# Mutating a nanobody against a helical surface of ribonuclease HII

This site on ribonuclease HII from Synergistota poses a mixed chemical problem. Its helices present leucines and alanines among charged side chains, so a binder has to cover nonpolar surface while leaving polar groups with water or a suitable partner.

Target sequence: MNDSLIIAGTDEAGRGPLAGPVIAAAAIVAKEQRELLLAAGLRDSKKLSAKRREELFALIRGSGVVWRAQACGAAVIDRVNILQASLWCMKRSIEKLPIKPSLILVDGNRNIPELGIPQKTIIGGDDVVPAIAAASVIAKVLRDRVMEIMDKVYPDYQFAKHKGYPSALHKSLIARWGPSPIHRLSFRGVKTEC

Starting nanobody sequence: QVKLEESGGGLVQAGGSLRLSCAASGRTSSIYVMGWFRQTPGKERELVAAINWPDGTPHYADSVKGRFTISRDNAKSTVYLQMNSLKPEDTAVYYCAALVLSPERQYWGPGTQVTVSS

Structure prediction before any mutation:
């Protein structure tokens, strides 16, 4: 019985898009939950199809994994930059967990500032650390769902197709309509010339 | 709901074999993973073997690779664990577990005792 060691993993989705939020998640995956989720195919969210990510998100909820998420919108991203917005989302997702972790495993190479909990960065952690993989699936699914809602709010931009990423389609729509209220004005190629 | 019923546990001499079965009943069409965990007194429950239901891919703990085989019968919604070359350290309560997509839940059986005498 190891009830004194509670490990959470954290990861974000949406650093690259020209529009919409960055979202981070934090997840605590117990040993039994980990093994069943790995057998179900839990892995790096980028290596999963959209259908598989949704199935795994449902399995994560069904297994009773403890998790929280935090979004940060374009206006804040423009004010502080994408790196700081991402780290803030990770921090907030961890702080909102109903159980205080004893250790945080962070995807990437950047520590979360002023966290108050021991942390370790894991480069490529979403592919090798199950708690980070779970966090990556949660963040990606939630962000994709936000962008599907934004597709209905701002139908001229077709956010459901490109999820805000800088595809040829998305760039052409920015050129045609200008940036929407959820576009990241500080990102290259988003502001139109007046 | 899904209900899990284990069978096949018991007492066996070291080097012997046992076959565990776990039958799932209820809404079994949405089973995504089934598998076996075991627990000895004073220790955490640990994975023995699991099987991805859609594609049949097995997963094993290192301590049982080459000795244990997990298999499934889709028509009966049943998972099997063939345990060969049993050792005293395999003595434990063995639990069947299932991860189900709809409703999204993790289910556990009541457990079956396996005792390996030296």
């Amino acid at each position: 019985m190891n009830d004194s060691l509670i490990i959470a993993g954290t990861d974000e989705a949406g650093r690259g898009p020209l529009a919409g939020p960055v979202i981070a998640a934090a997840a605590i995956v117990a040993k039994e939950q980990r093994e069943l989720l790995l057998a179900a195919g839990l892995r790096d969210s980028k290596k999963l199809s959209a259908k598989r990510r949704e199935e795994l998100f449902a399995l994560i909820r069904g297994s009773g994994v403890v998790w929280r998420a935090q979004a940060c919108g374009a206006a804040v991203i423009d004010r502080v930059n994408i790196l700081q917005a991402s780290l803030w989302c990770m921090k907030r997702s961890i702080e909102k967990l109903p159980i205080k972790p004893s250790l945080i495993l962070v995807d990437g190479n950047r520590n979360i500032p002023e966290l108050g909990i021991p942390q370790k960065t894991i480069i490529g952690g979403d592919d090798v650390v199950p708690a980070i993989a779970a966090a990556s699936v949660i963040a990606k699914v939630l962000r994709d769902r936000v962008m599907e809602i934004m597709d209905k709010v701002y139908p001229d931009y077709q956010f459901a197709k490109h999820k805000g990423y800088p595809s040829a389609l998305h760039k052409s729509l920015i050129a045609r309509w200008g940036p929407s209220p959820i576009h990241r004005l500080s990102f290259r190629g988003v502001k139109t010339e007046c | 709901q899904v209900k899990l019923e284990e069978s096949g546990g018991g007492l066996v001499q070291a080097g012997g074999s046992l076959r565990l079965s776990c039958a799932a009943s209820g809404r079994t069409s949405s089973i995504y993973v089934m598998g076996w965990f075991r627990q000895t007194p004073g220790k955490e429950r640990e994975l023995v073997a699991a099987i991805n239901w859609p594609d049949g891919t097995p997963h094993y703990a290192d301590s049982v690779k080459g000795r244990f085989t997990i298999s499934r019968d889709n028509a009966k919604s049943t998972v099997y664990l063939q345990m060969n070359s049993l050792k005293p350290e395999d003595t434990a309560v063995y639990y069947c577990a299932a991860l189900v997509l709809s409703p999204e839940r993790q289910y556990w059986g009541p457990g079956t005792q396996v005792t390996v005498s030296s």

Residues are numbered sequentially along each chain, not by an antibody scheme. All structures and binding changes come from computation, not laboratory measurement.

## L101A

Binder L101, in CDR3, lies against target E55 and L59. When L101A is applied, binding should remain about the same. Alanine only grazes target A58 and L59, suggesting that the leucine's packing contributes little. The starting design remains the running best.

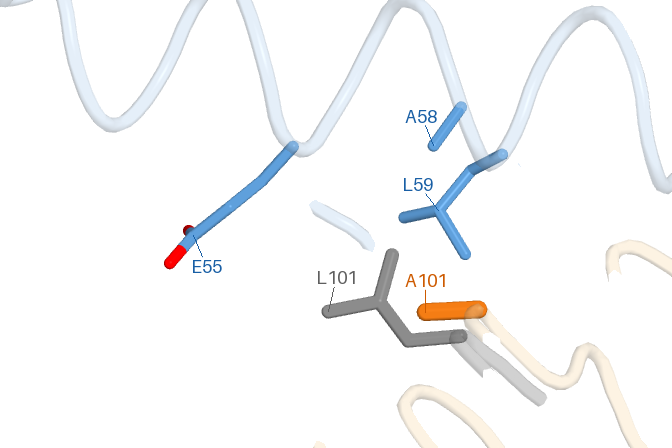
L101A near target E55, A58 and L59, with the old side chain gray, the new one orange and target residues blue. Only one of the repeated predictions is pictured each time, with dashes for its possible hydrogen bonds; the discussion ignores those that don't recur across predictions.

## P103S+R105N

In CDR3, P103 has no stable contact with the target, and R105 only brushes target G62. The prediction for this pair is enhanced binding.

N105 hydrogen-bonds to the backbone of target L59 and S63 and rests against G62, which S103 lightly touches. Binder N52 gains a bond to the target A40 backbone, while binder F37, A97 and W108 lose some packing. The new backbone bonds may explain the gain, but neither mutation can be credited alone. Both are carried forward.

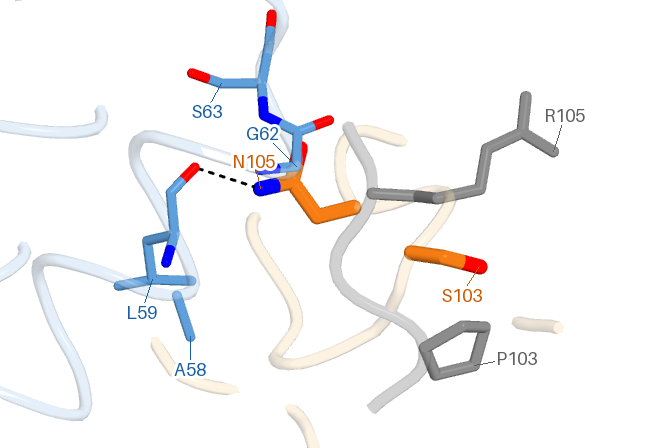
P103S+R105N near target A58, L59, G62 and S63.

## Y32K+N52G

Y32, in CDR1, contacts target A40, E55 and L59 and hydrogen-bonds to target R52 and E55. Binder N52, in CDR2, bonds to the backbone of target A39 and A40. The double mutant should bind far less avidly than the running best. It has no reliably modelled placement, so the loss cannot be traced to either mutation from this candidate alone. Neither is kept.

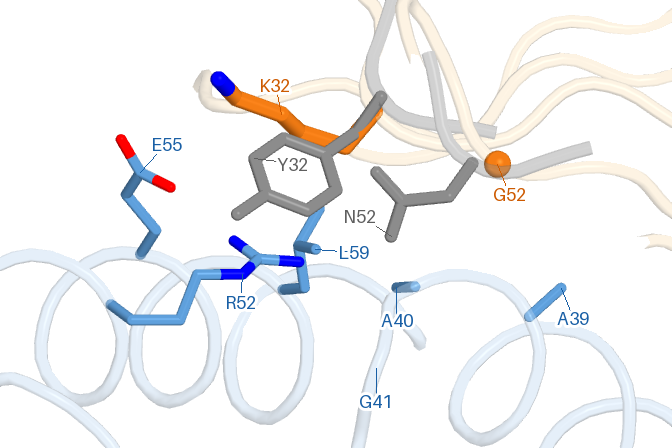
Y32K+N52G near target A39, A40, G41, R52, E55 and L59.

## A50S+N52F

This candidate changes two CDR2 residues: A50, which skims target A39, and N52, with its bonds to the target A39 and A40 backbone. The variant is predicted to bind much worse and is dropped. No dependable complex emerges. Phenylalanine cannot reproduce the asparagine's hydrogen bonds, a plausible cause, although A50S may contribute.

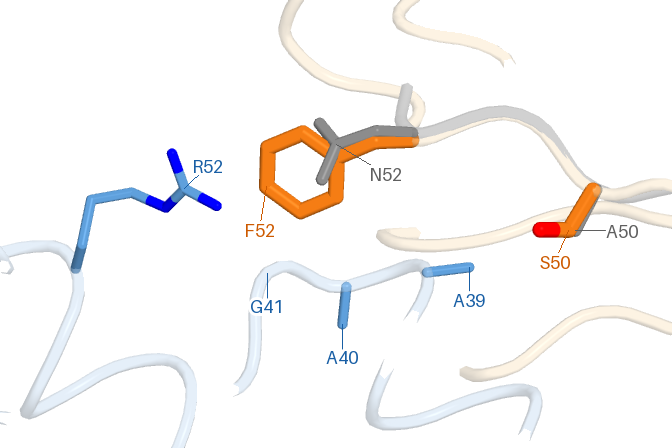
A50S+N52F laid onto the earlier design's pose, near target A39, A40, G41 and R52.

## V100Y

V100, in CDR3, makes only marginal contact with target L59. Modelling suggests that, upon V100Y, the binder gains affinity. Tyrosine touches L59 just as lightly, so the contacts do not explain the gain. An effect on loop shape is one possibility. V100Y joins the running best.

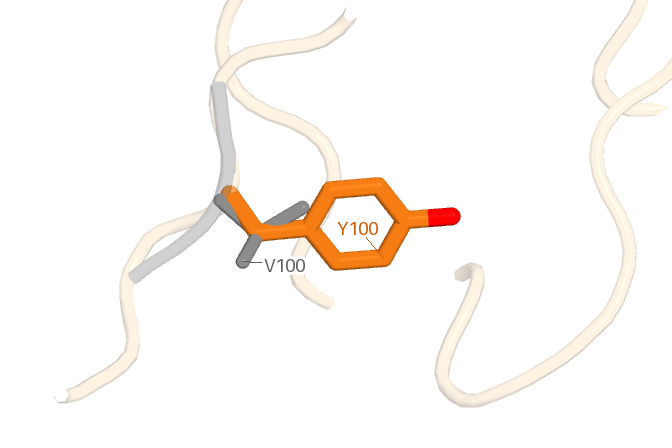
V100Y, with no target residue close enough to be drawn.

## Y100N

The newly placed Y100, grazing target L59, becomes asparagine. Relative to the running best, predicted binding deteriorates sharply. N100 makes the same faint contact, and binder F37 regains packing against target E32, neither of which accounts for the loss. With tyrosine ahead of both valine and asparagine, a large ring may help support CDR3. Y100 stays.

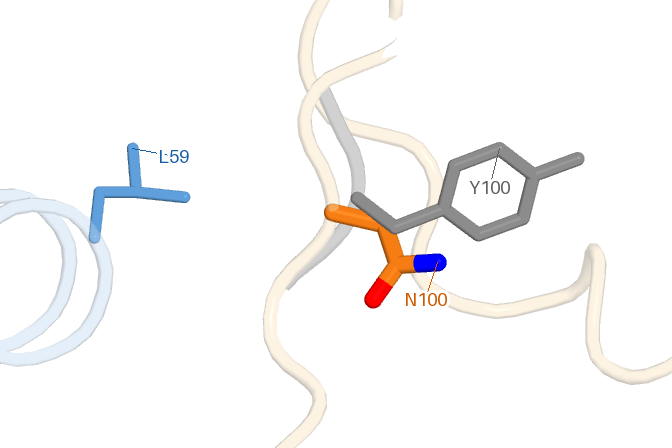
Y100N near target L59.

## N52M

Here binder N52, bonded to the backbone of target A39 and A40, changes alone. With N52M applied, binding should weaken greatly. The candidate cannot be placed on the target with confidence and is discarded. Methionine, like glycine and phenylalanine, lacks a side-chain amide, so all three results fit a need for a compact hydrogen-bond donor here.

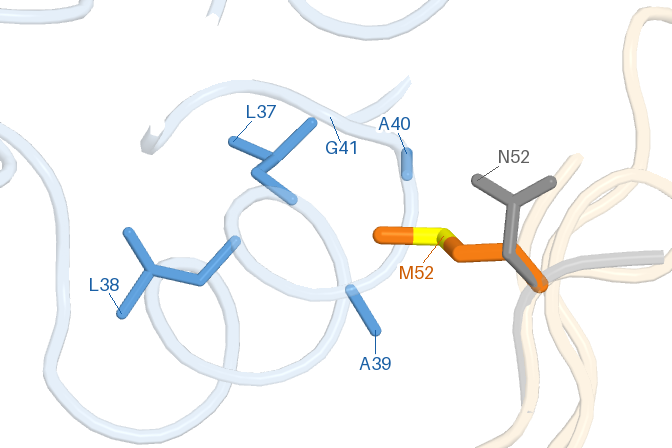
N52M laid onto the earlier design's pose, near target L37, L38, A39, A40 and G41.

## Q106I

Q106, in CDR3, rests against target L36. The computed verdict on Q106I is stronger binding.

Isoleucine keeps that contact and adds target E32, Q33 and S63. Binder F37 now meets target E32, L99 reaches target S63, and S103 bonds to the target G62 backbone. In exchange, Y32 loses packing against target E55, and N52 and N105 lose their bonds to target A40 and L59, respectively. A branched nonpolar side chain probably fits the surface around the target's L36 better than an amide does. Q106I is carried forward.

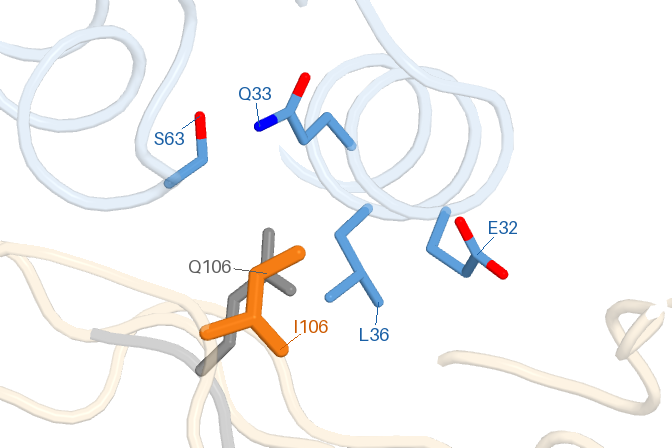
Q106I near target E32, Q33, L36 and S63.

## Y32T

Binder Y32 now covers target A40 and L59 and hydrogen-bonds to target R52 and E55. The Y32T mutant should bind less avidly than the running best. Threonine retains only the L59 contact and is probably too short to span this part of the site. Tyrosine is kept.

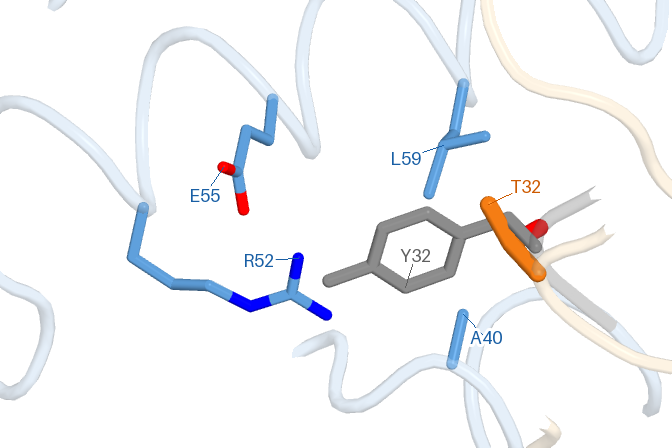
Y32T near target A40, R52, E55 and L59.

## A97M

A97, at the base of CDR3, just reaches target L36. The A97M variant is expected to bind far worse and is set aside. Its placement is too uncertain to yield contacts, but a likely inference is that methionine overfills a space suited to alanine.

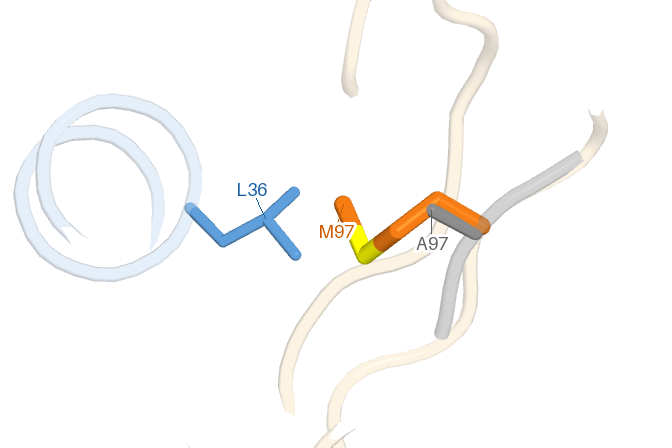
A97M laid onto the earlier design's pose, near target L36.

## Y32K

Lysine now replaces binder Y32, the partner of target A40, R52, E55 and L59, as a single mutation. Modelling suggests that the binder roughly retains its affinity.

K32 forms a salt bridge with target E55 and lies against L59. Binder V33 adds contact with target L36, and R45 pairs with target E32. Lysine's reach and charge may compensate for the lost ring. This points to N52G as the likelier cause of the Y32K+N52G loss, although the background has since changed. The running best keeps Y32.

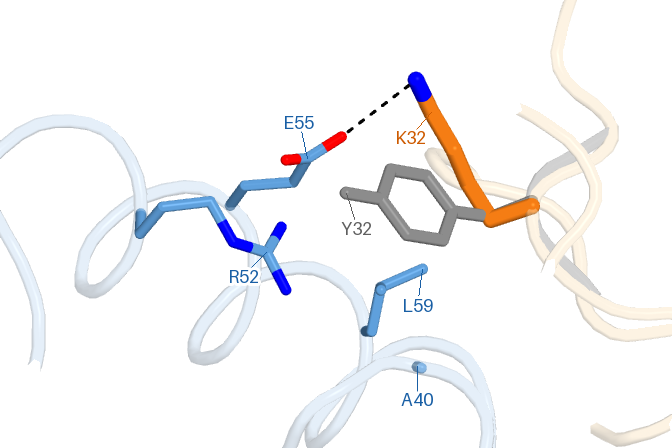
Y32K near target A40, R52, E55 and L59.

## I106Y

Binder I106 sits among target E32, Q33, L36 and S63. For I106Y, predicted binding falls far below that of the running best.

Tyrosine keeps all these contacts except S63, which binder L99 also loses. Binder S103 and N105 lose their hydrogen bonds to the target G62 backbone. N105 instead leans on that glycine and bonds to target L59, while Y32 regains packing against target E55. The bulky ring appears to push CDR3 out of its favored position. I106 stays.

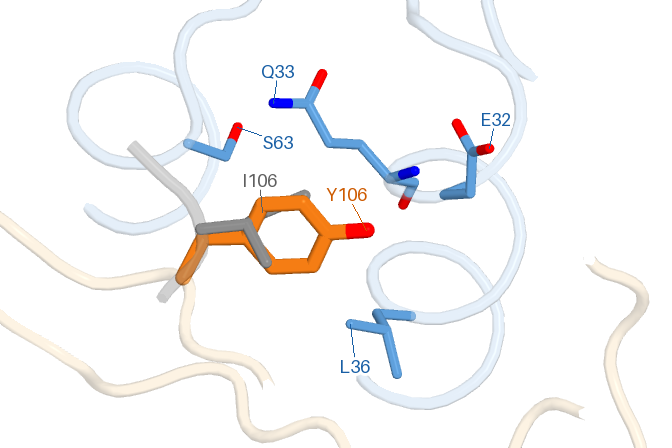
I106Y near target E32, Q33, L36 and S63.

## L101I

Binder L101 still contacts target E55 and L59. When L101I is applied, binding should persist essentially unchanged. Isoleucine keeps both contacts and adds target A58. Together with the alanine result, this suggests a position tolerant of different aliphatic sizes. The mutation is not adopted.

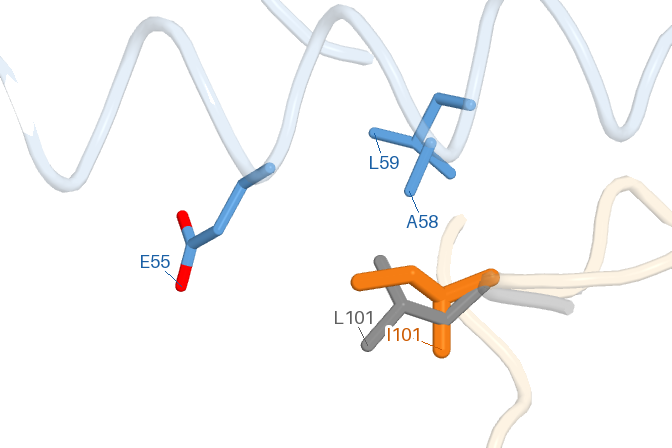
L101I near target E55, A58 and L59.

## Y32F

Y32F removes the hydroxyl from the binder tyrosine that bonds to target R52 and E55 and covers A40 and L59. The prediction is no appreciable change in binding. Phenylalanine preserves the packing without the hydrogen bonds, which therefore seem dispensable. Reach, shared by tyrosine, phenylalanine and lysine but not threonine, appears to matter more. Y32 remains.

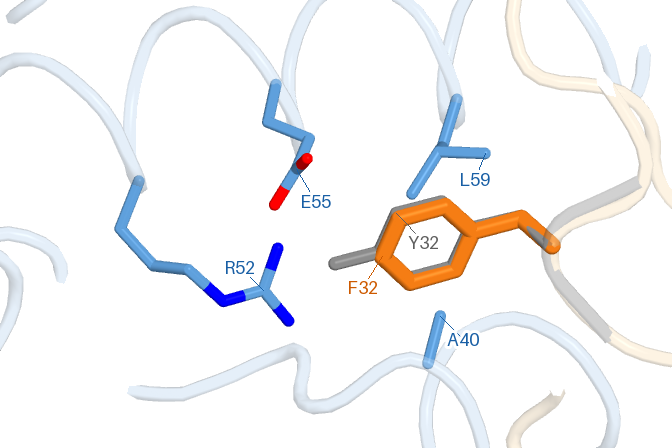
Y32F near target A40, R52, E55 and L59.

## S103Q

Binder S103 hydrogen-bonds to the target G62 backbone. The S103Q mutant should bind less tightly than the running best. Glutamine loses that bond and only brushes target R61 and G62, probably because its polar group sits too far out for so close a partner. Serine is retained.

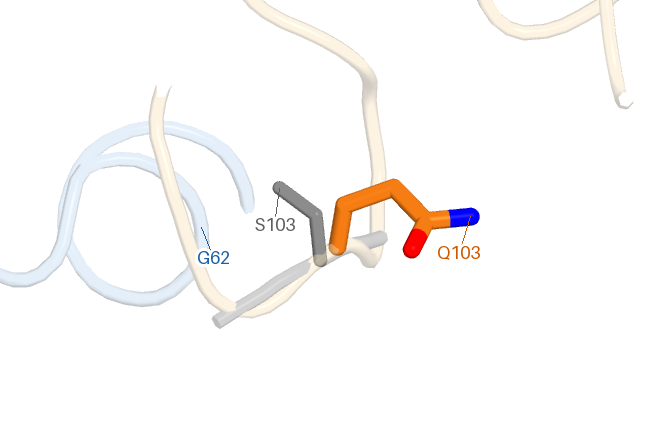
S103Q near target G62.

## The overall best design

The best design carries V100Y+P103S+R105N+Q106I, all in CDR3. It is predicted to bind far better than the starting nanobody, and its interface is modelled with confidence.

Final sequence: QVKLEESGGGLVQAGGSLRLSCAASGRTSSIYVMGWFRQTPGKERELVAAINWPDGTPHYADSVKGRFTISRDNAKSTVYLQMNSLKPEDTAVYYCAALYLSSENIYWGPGTQVTVSS

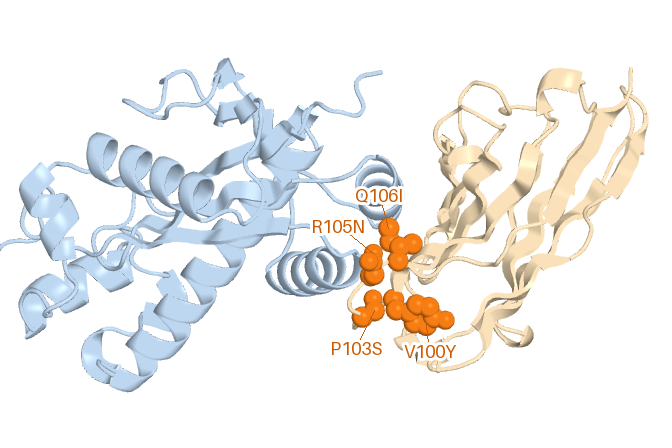
The whole final complex, with the target pale blue, the binder pale orange and side chains that differ from the start as orange spheres.

## What this target wants from a binder

The predictions favor nonpolar cover over target L36, A39, A40 and L59, supplied largely by binder Y32, V33, F37, L99 and I106. At binder position 106, isoleucine outperforms both glutamine and tyrosine. Position 32 favors a side chain with reach, whether aromatic or lysine, while position 101 accepts alanine, leucine or isoleucine. Tyrosine is preferred at 100 despite little direct contact.

They also favor short polar residues facing the target's backbone: N52 at target A39, and S103 and N105 at target G62, although N105 is never tested alone.

The binder changes they disfavor are removing the amide at 52, placing bulky residues such as methionine at 97 or tyrosine at 106, shortening 32 to threonine, putting asparagine at 100 and lengthening 103 to glutamine.